Scientist: The target is a CinA family protein from unclassified Candidatus Bipolaricaulota: MNGSAEWTRLLELARRAGELLSSASRTLSTAESCTGGLLSGVLTEIPGASVYFLGGIIAYHNDIKTLWLDIPEQVISTYGAVSAQTAQAMAKACRERFQADIAISITGIAGPGGGTLSKPVGLVYLAVEDENGGRVAERHLSGTRSEVRAQAVAEALKLVIAAAVARS

The starting minibinder is: MFESGPLEGGDTYKIAFSRRRKDKSGKEEILDVQVVIKLADDPDLWIFTISVPADDPNLKEELERRIREKARRFRARVERERRAQ

Co-folded model of the target and the binder:
């Protein structure tokens, strides 16, 4: 991963996100599931990230989503851990817990296993939450487990960038 | 307000989830309502939560007002994003 064209692209997106967050005086926190901390890792590669990046949580197992993010069990039982509703709930709870201006969440199925007919491998939901609510993106990503995870991070960074630009 | 319905310009909303809880004082019951807005020309969903007193006599009217206001704000956000590109 390090030194690849894909890694370079992730760092460029992270640098741009950091520039916009800094100029808007906004802070960011992350809630990651299938990406396992990769988003936070990319963000913290940028020197000076502590100006805008507060931290994050890796809510990998569903129990952590309910236990530490206080996501209602009914959301997960009704819509599943990989859903727009769960992604938004993760971002909202993360924003509240870290007292961030913006939170970004990722939940999905990186593969190679774990998919179903209705929720195939490569299905990823991303949510960006601020004081006005959240935008939730559904993505259908392809490739290996590592490629799906990297693409999910890129999509998350694009959502952060868009949220930072769309300041009210 | 119904559990789902039309908004301006072909946009729509849906109530995805509601939950009752106590406020910080423990004395008042709060209704949290998660609303999903689909803007007609945007592929993403826009989700927010409304918190109101559970016994608000104007609950439906208040929910409708806040849903319509949020939809207009989300649409304005999408337009700002397009201009920045």
């Amino acid at each position: 991963m390090n030194g690849s064209a894909e890694w370079t692209r992730l760092l460029e997106l992270a640098r741009r996100a950091g520039e916009l967050l800094s100029s808007a005086s906004r802070t960011l926190s992350t809630a990651e599931s299938c990406t396992g901390g990769l988003l936070s890792g990319v963000l913290t590669e940028i020197p000076g990230a502590s100006v805008y990046f507060l931290g994050g949580i890796i809510a990998y197992h569903n129990d952590i989503k309910t236990l530490w993010l206080d996501i209602p069990e009914q959301v997960i039982s009704t819509y599943g851990a990989v859903s727009a509703q769960t992604a938004q709930a993760m971002a909202k709870a993360c924003r509240e817990r870290f007292q961030a201006d913006i939170a970004i969440s990722i939940t999905g199925i990186a593969g190679p296993g774990g998919g179903t007919l209705s929720k195939p491998v490569g299905l990823v939901y991303l949510a960006v939450e601020d004081e006005n609510g959240g935008r939730v993106a559904e993505r259908h990503l392809s490739g290996t487990r590592s490629e799906v995870r990297a693409q999910a991070v890129a999509e998350a960074l694009k959502l952060v960038i868009a949220a930072a630009v769309a300041r009210s | 307000m119904f559990e789902s319905g039309p908004l301006e310009g072909g946009d729509t909303y849906k109530i995805a989830f509601s939950r009752r809880r106590k406020d910080k004082s423990g004395k008042e019951e709060i209704l949290d309502v998660q609303v999903v807005i689909k803007l007609a020309d945007d592929p993403d969903l826009w989700i927010f939560t409304i918190s109101v007193p559970a016994d608000d006599p104007n609950l439906k009217e208040e929910l409708e007002r806040r849903i319509r206001e949020k939809a207009r704000r989300f649409r304005a956000r999408v337009e700002r994003e397009r201009r920045a590109q």

Colleague: All structures here, and all gains or losses in binding, are computed rather than measured.

Scientist: What about Asp42→Phe/Asp44→Tyr/Ile47→Glu/Arg73→Tyr in the binder? Both aspartates pair with target Arg135, Ile47 rests on target Ala84, Gln88 and Val136, and Arg73 hydrogen-bonds to target Asn132.

Colleague: The predicted effect is strongly negative, and no reliable binding arrangement emerges. Removing salt bridges while pushing a charge against nonpolar surface probably costs too much.

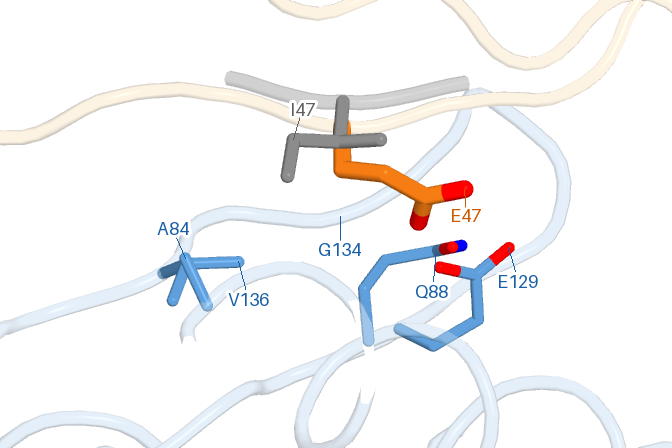
Ile47→Glu, overlaid on the earlier pose near target Ala84, Gln88 and Val136, with the old side chain gray, the new orange and the target blue. Only one of the repeated predictions is pictured each time, with dashes for its possible hydrogen bonds; the text counts only contacts that most of the models share.

Scientist: And Ala16→Thr/Ile47→Phe? Ala16's backbone hydrogen-bonds to target Tyr79, and Ile47 also makes a backbone bond to target Gly134.

Colleague: The modelled interaction gets stronger, so both substitutions carry forward. Thr16 only grazes Tyr79, while Phe47 keeps the backbone bond and lies against Gln88 and Val136. The ring may cover that surface better, though the contacts show no clear gain.

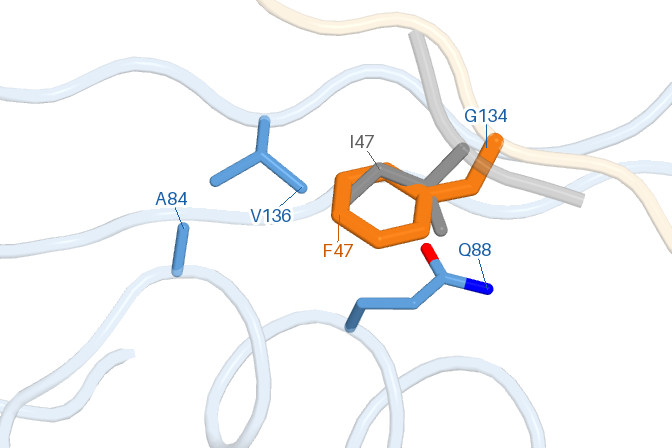
Ile47→Phe beside target Ala84, Gln88, Gly134 and Val136.

Scientist: Next is Thr16→Asn/Leu59→Ala/Arg77→Glu. Thr16 grazes target Tyr79, Leu59 contacts no target residue, and helical Arg77 pairs with target Asp130.

Colleague: This is predicted to impair binding relative to the best design so far. Asn16 loses touch and the salt bridge disappears. Glu77 may also be repelled by Asp130.

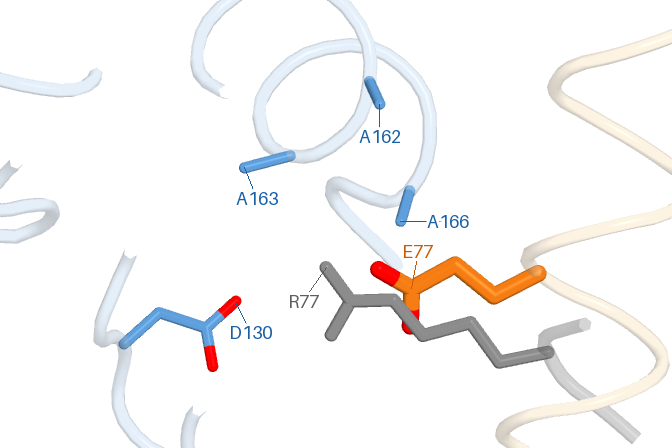
Arg77→Glu near target Asp130 and Ala166.

Scientist: How about Trp46→His/Phe47→Ser/Arg77→Trp? These touch target Arg135, Val136 and Asp130, respectively.

Colleague: The predicted effect is negative. His46 still meets Arg135, but Ser47 gives up Val136 while hydrogen-bonding to target Gln88, and Trp77 trades its salt bridge for contact with target Asn132. The new contacts apparently cannot repay those losses.

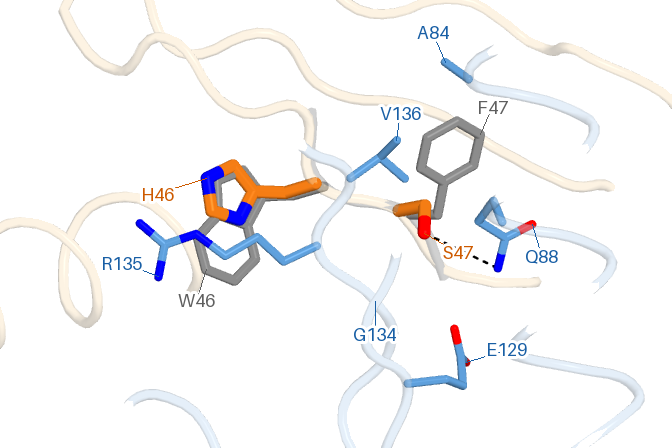
Phe47→Ser/Trp46→His near target Gln88, Arg135 and Val136.

Scientist: Consider Asp44→Thr/Trp46→Leu. Both old residues lie against target Arg135, and Asp44, in a loop, pairs with it and target Arg139.

Colleague: That is predicted to destabilize the complex severely, leaving no dependable pose. Arg135 probably needs the acid, the aromatic ring, or both.

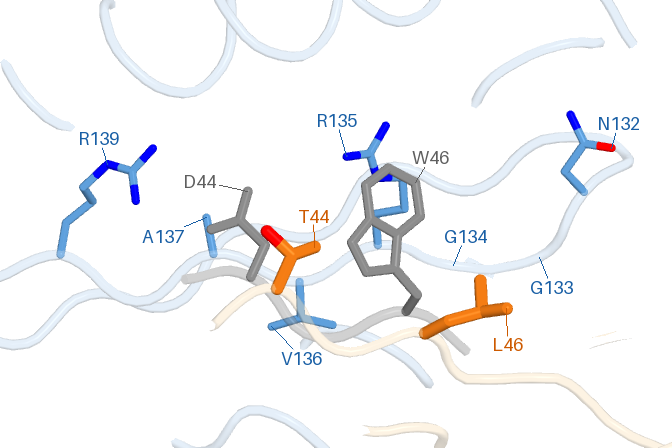
Asp44→Thr/Trp46→Leu near target Arg135 and Arg139.

Scientist: What of Phe17→Tyr/Gln34→Asn/Asp41→Gly? The two strand residues, Phe17 and Gln34, now only brush target Pro72 and Gln88, respectively. Asp41 has no lasting contact.

Colleague: They are predicted to improve binding, and all three stay. Tyr17 settles against target Pro72 and Val75, and Asn34 hydrogen-bonds to Gln88, its shorter amide perhaps fitting better. Gly41 makes no contact. The credit cannot be divided.

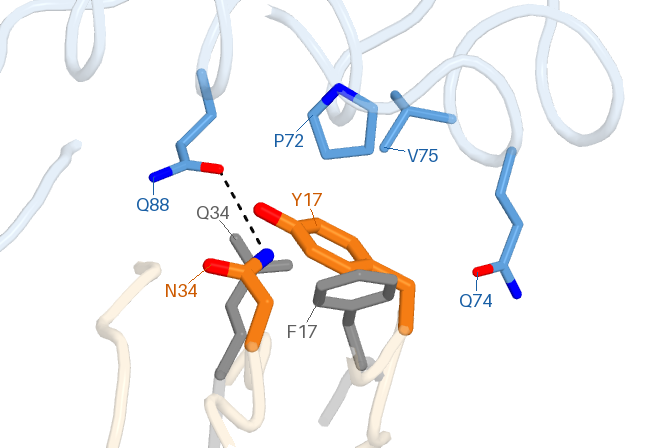
Phe17→Tyr/Gln34→Asn with target Pro72, Val75 and Gln88.

Scientist: Then Asn34→Ser/Phe74→Met/Arg77→Leu/Glu81→Leu? Asn34 bonds to target Gln88, Phe74 skims target Asn132, and Arg77 and Glu81 pair with target Asp130 and Arg135, respectively.

Colleague: The modelled interaction gets much weaker. The hydrogen bond and both salt bridges vanish. Leu81 reaches target Ala166, seemingly poor compensation.

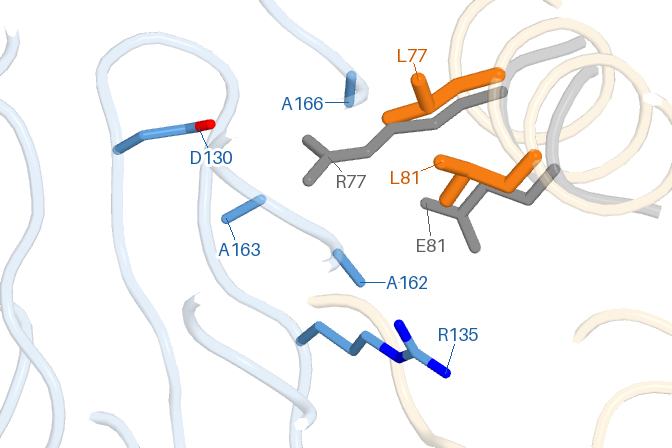
Arg77→Leu/Glu81→Leu near target Asp130, Arg135 and Ala166.

Scientist: And Asn34→Tyr/Arg77→Lys, again at the partners of target Gln88 and Asp130?

Colleague: Predicted binding is impaired. Tyr34 leans on target Lys92 instead, and Lys77 keeps the charge but not the salt bridge. Reach and geometry may matter at both positions.

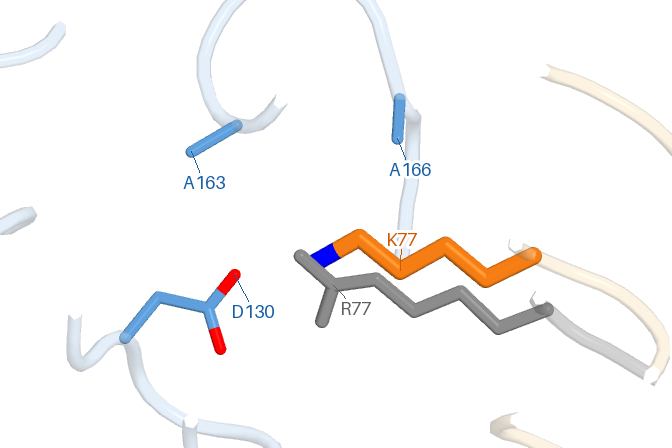
Arg77→Lys near target Asp130 and Ala166.

Scientist: What about Ser18→Arg/Arg19→Glu/Lys70→Glu/Arg80→Leu? Ser18 brushes target Gln74, and Arg19 target Asp70 and Pro72. Lys70 and Arg80 bond to the backbone of target Asn132 and Arg167, respectively.

Colleague: The predicted effect is about neutral, and the mutant is set aside. Both hydrogen bonds go, but Arg18's backbone bonds to Gln74, which binder Tyr17 now also touches. Gains and losses may cancel.

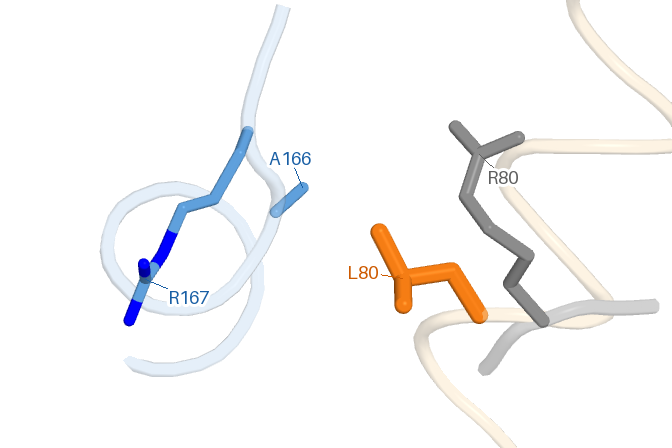
Arg80→Leu near target Ala166 and Arg167.

Scientist: How does Tyr17→Trp/Arg19→Glu fare? Tyr17 covers target Pro72 and Val75, and Arg19 lightly touches target Asp70 and Pro72.

Colleague: It is predicted to destabilize the complex. Trp17 merely grazes Val75, and Glu19 loses contact. Since Glu19 also appeared in the neutral mutant, the bulkier ring is the likelier cause.

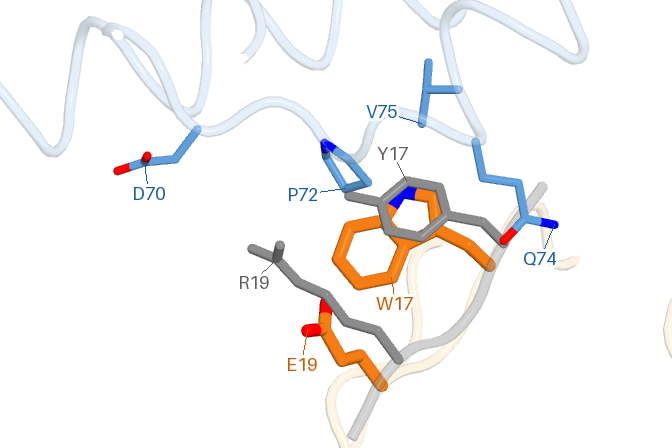
Tyr17→Trp/Arg19→Glu near target Asp70, Pro72 and Val75.

Scientist: Take Asp44→Ile/Trp46→Arg. Asp44 pairs with target Arg135, and Trp46 rests against it.

Colleague: The modelled interaction weakens. Ile44 preserves the packing but cannot form a salt bridge, and Arg46 brings positive charge next to Arg135, probably repelling it.

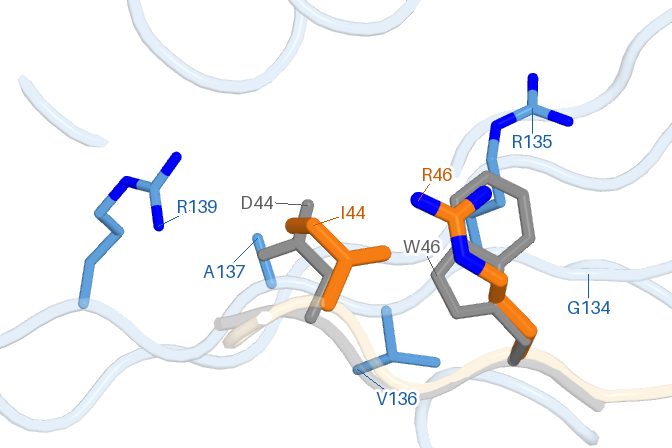
Asp44→Ile/Trp46→Arg around target Arg135, Val136 and Ala137.

Scientist: And Leu45→Asp/Trp46→Tyr? Leu45 shares a backbone hydrogen bond with Val136 on the target's strand, while Trp46 touches target Arg135.

Colleague: The predicted effect is negative, although both contacts survive, so the reason is unclear. Aspartate's poor fit to β-strands might contribute.

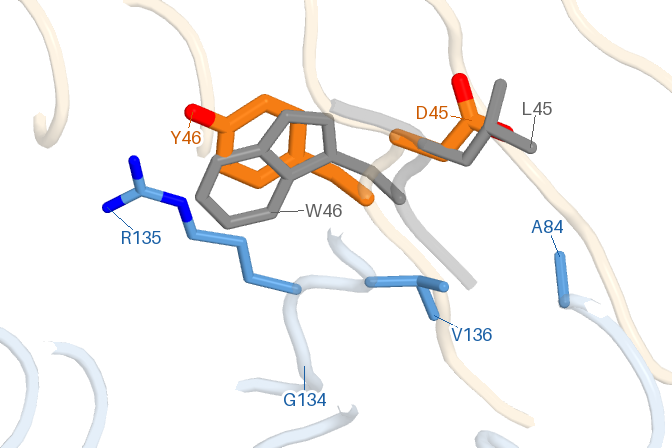
Leu45→Asp/Trp46→Tyr beside target Arg135 and Val136.

Scientist: What about Ala40→Lys/Lys70→Arg? Ala40 makes no target contact, and Lys70 bonds to the backbone of target Asn132.

Colleague: Predicted binding is essentially unchanged, and neither is kept. Lys40 touches nothing on the target, and Arg70 makes the same bond, so either donor seems adequate.

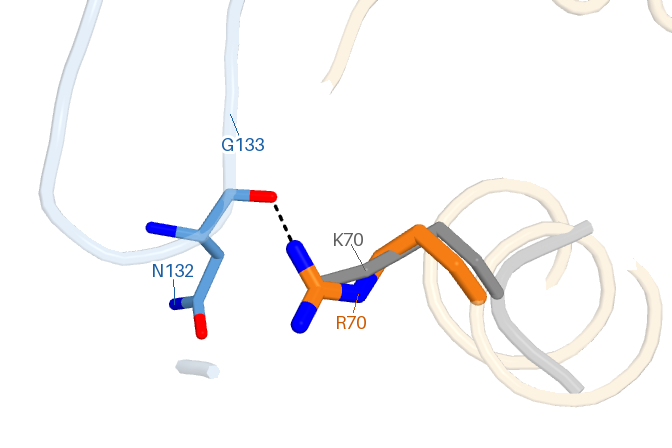
Lys70→Arg near target Asn132 and Gly133.

Scientist: Next is Gly9→Gln/Lys14→Glu/Glu28→Ile/Val36→Ala. None of the old residues holds a steady target contact.

Colleague: The mutant is predicted to stabilize the complex and becomes the best design so far. Of the four, only Glu14 reaches the target, lying against Tyr79 and hydrogen-bonding to it. Binder Arg19 gains a salt bridge to target Asp70, while binder Arg77 loses its own and sits near target Arg135. The new bonds plausibly outweigh that loss.

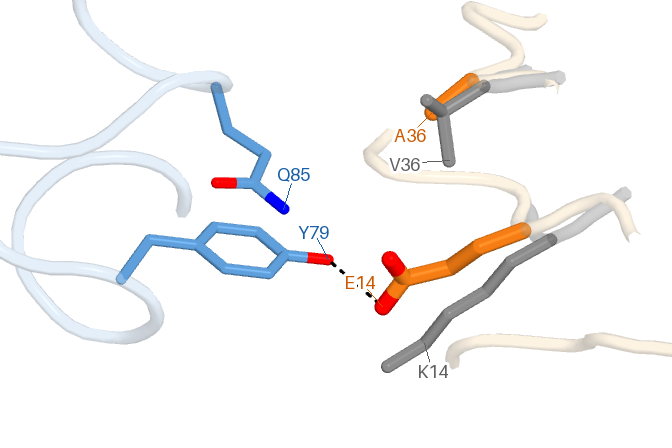
Lys14→Glu/Val36→Ala near target Tyr79 and Gln85.

Scientist: And Tyr17→Glu/Trp46→Arg? Tyr17 now covers target Pro72, Gln74 and Val75, and Trp46 still meets target Arg135.

Colleague: This is predicted to impair binding. Glu17 loses Gln74, and binder Arg19 loses its salt bridge. Arg46 again puts like charges together, a likely contributor.

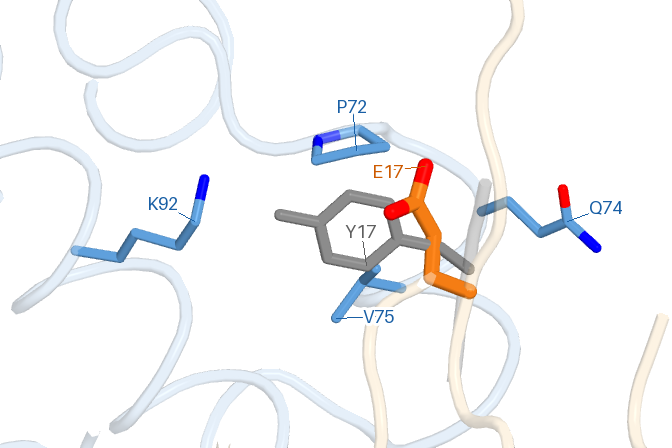
Tyr17→Glu near target Pro72, Gln74 and Val75.

Scientist: What about Phe47→Ile/Arg77→Gln? Phe47 now spans target Ala84, Gln85, Gln88, Gly134 and Val136, while Arg77 sits near target Arg135.

Colleague: The predicted effect is strongly negative. Gln77 makes no contact, and Ile47 keeps the backbone bond but packs against only Gln88 and Val136. Lost coverage seems the likelier cause, as Arg77's only contact was with a like charge.

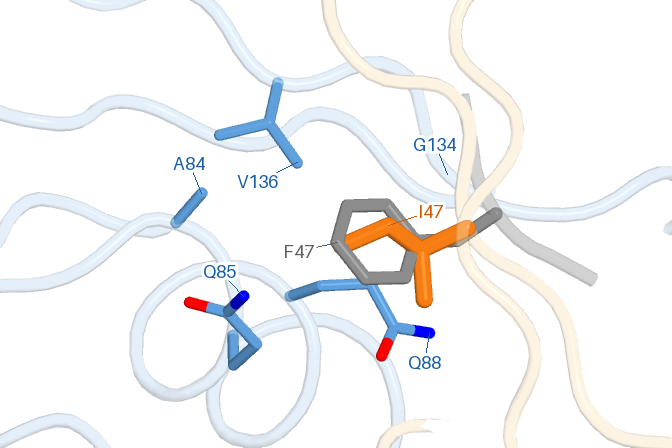
Phe47→Ile among target Ala84, Gln85, Gln88 and Val136.

Scientist: Consider Glu14→Leu/Arg19→Tyr/Glu81→Asp. The old residues bond to target Tyr79, Asp70 and Arg135, respectively.

Colleague: Modelled binding gets far weaker. All three links disappear, and Tyr19 only brushes target Lys92. Asp81 keeps the charge but is probably too short to reach Arg135.

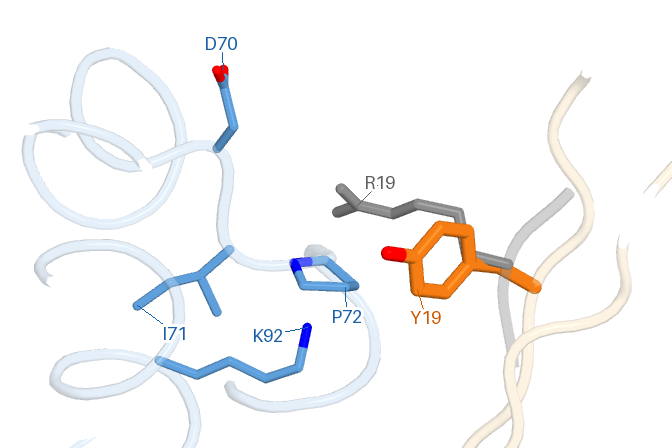
Arg19→Tyr near target Asp70, Pro72 and Lys92.

Scientist: And Tyr17→Thr/Phe47→Val/Arg73→Ala/Glu81→Met? Tyr17 and Phe47 cover their patches around target Pro72 and Val136, Arg73 has no contact now, and Glu81 pairs with target Arg135.

Colleague: It is predicted to destabilize the complex greatly. The binder shifts, Thr17 loses contact, Val47 misses target Ala84 and Gln85, and Met81 swaps the salt bridge for target Ala162 and Ala166. Smaller side chains probably cannot replace the two rings.

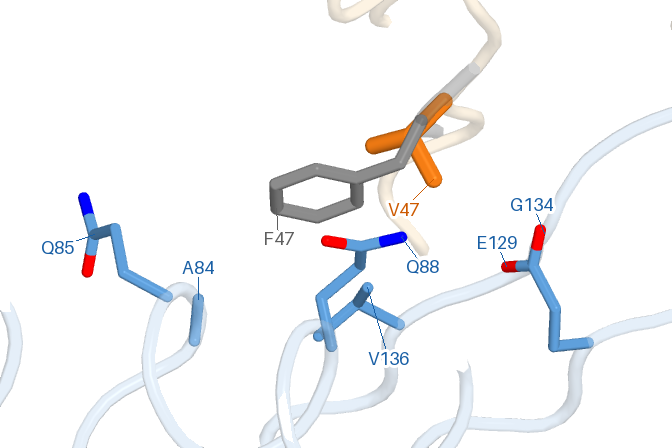
Phe47→Val near target Ala84, Gln85, Gln88 and Val136.

Scientist: Which design comes out best overall?

Colleague: The one with Gly9→Gln/Lys14→Glu/Ala16→Thr/Phe17→Tyr/Glu28→Ile/Gln34→Asn/Val36→Ala/Asp41→Gly/Ile47→Phe. It is predicted to bind far better than the start, with a confidently modelled interface: MFESGPLEQGDTYEITYSRRRKDKSGKIEILDVNVAIKLAGDPDLWFFTISVPADDPNLKEELERRIREKARRFRARVERERRAQ

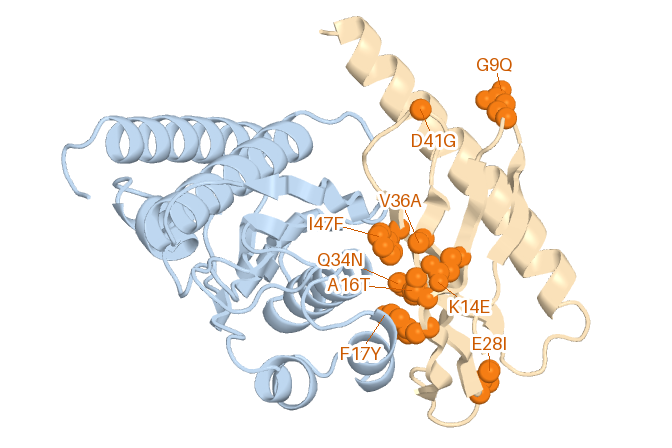
The final complex, with the target pale blue, the binder pale orange and side chains that differ from the start as orange spheres.

Scientist: So what does this target want from a binder?

Colleague: The predictions favor a strand whose residues 45 and 47 make backbone bonds to target Val136 and Gly134. They favor two aromatic anchors: Phe47 over target Ala84, Gln85, Gln88 and Val136, and Tyr17 over target Pro72, Gln74 and Val75. Target Arg135 is best surrounded by binder Asp44, Trp46 and Glu81. Binder Glu14, Arg19 and Asn34 add polar links to target Tyr79, Asp70 and Gln88, while binder position 70 accepts lysine or arginine.

The predictions disfavor smaller or charged residues at the anchors, tryptophan at 17, arginine at 46, and removing or shortening the acids facing Arg135. Every mutant replacing binder Arg77 also fares worse, though the best design lacks its salt bridge. Because substitutions always came in groups, each single-position preference remains an inference.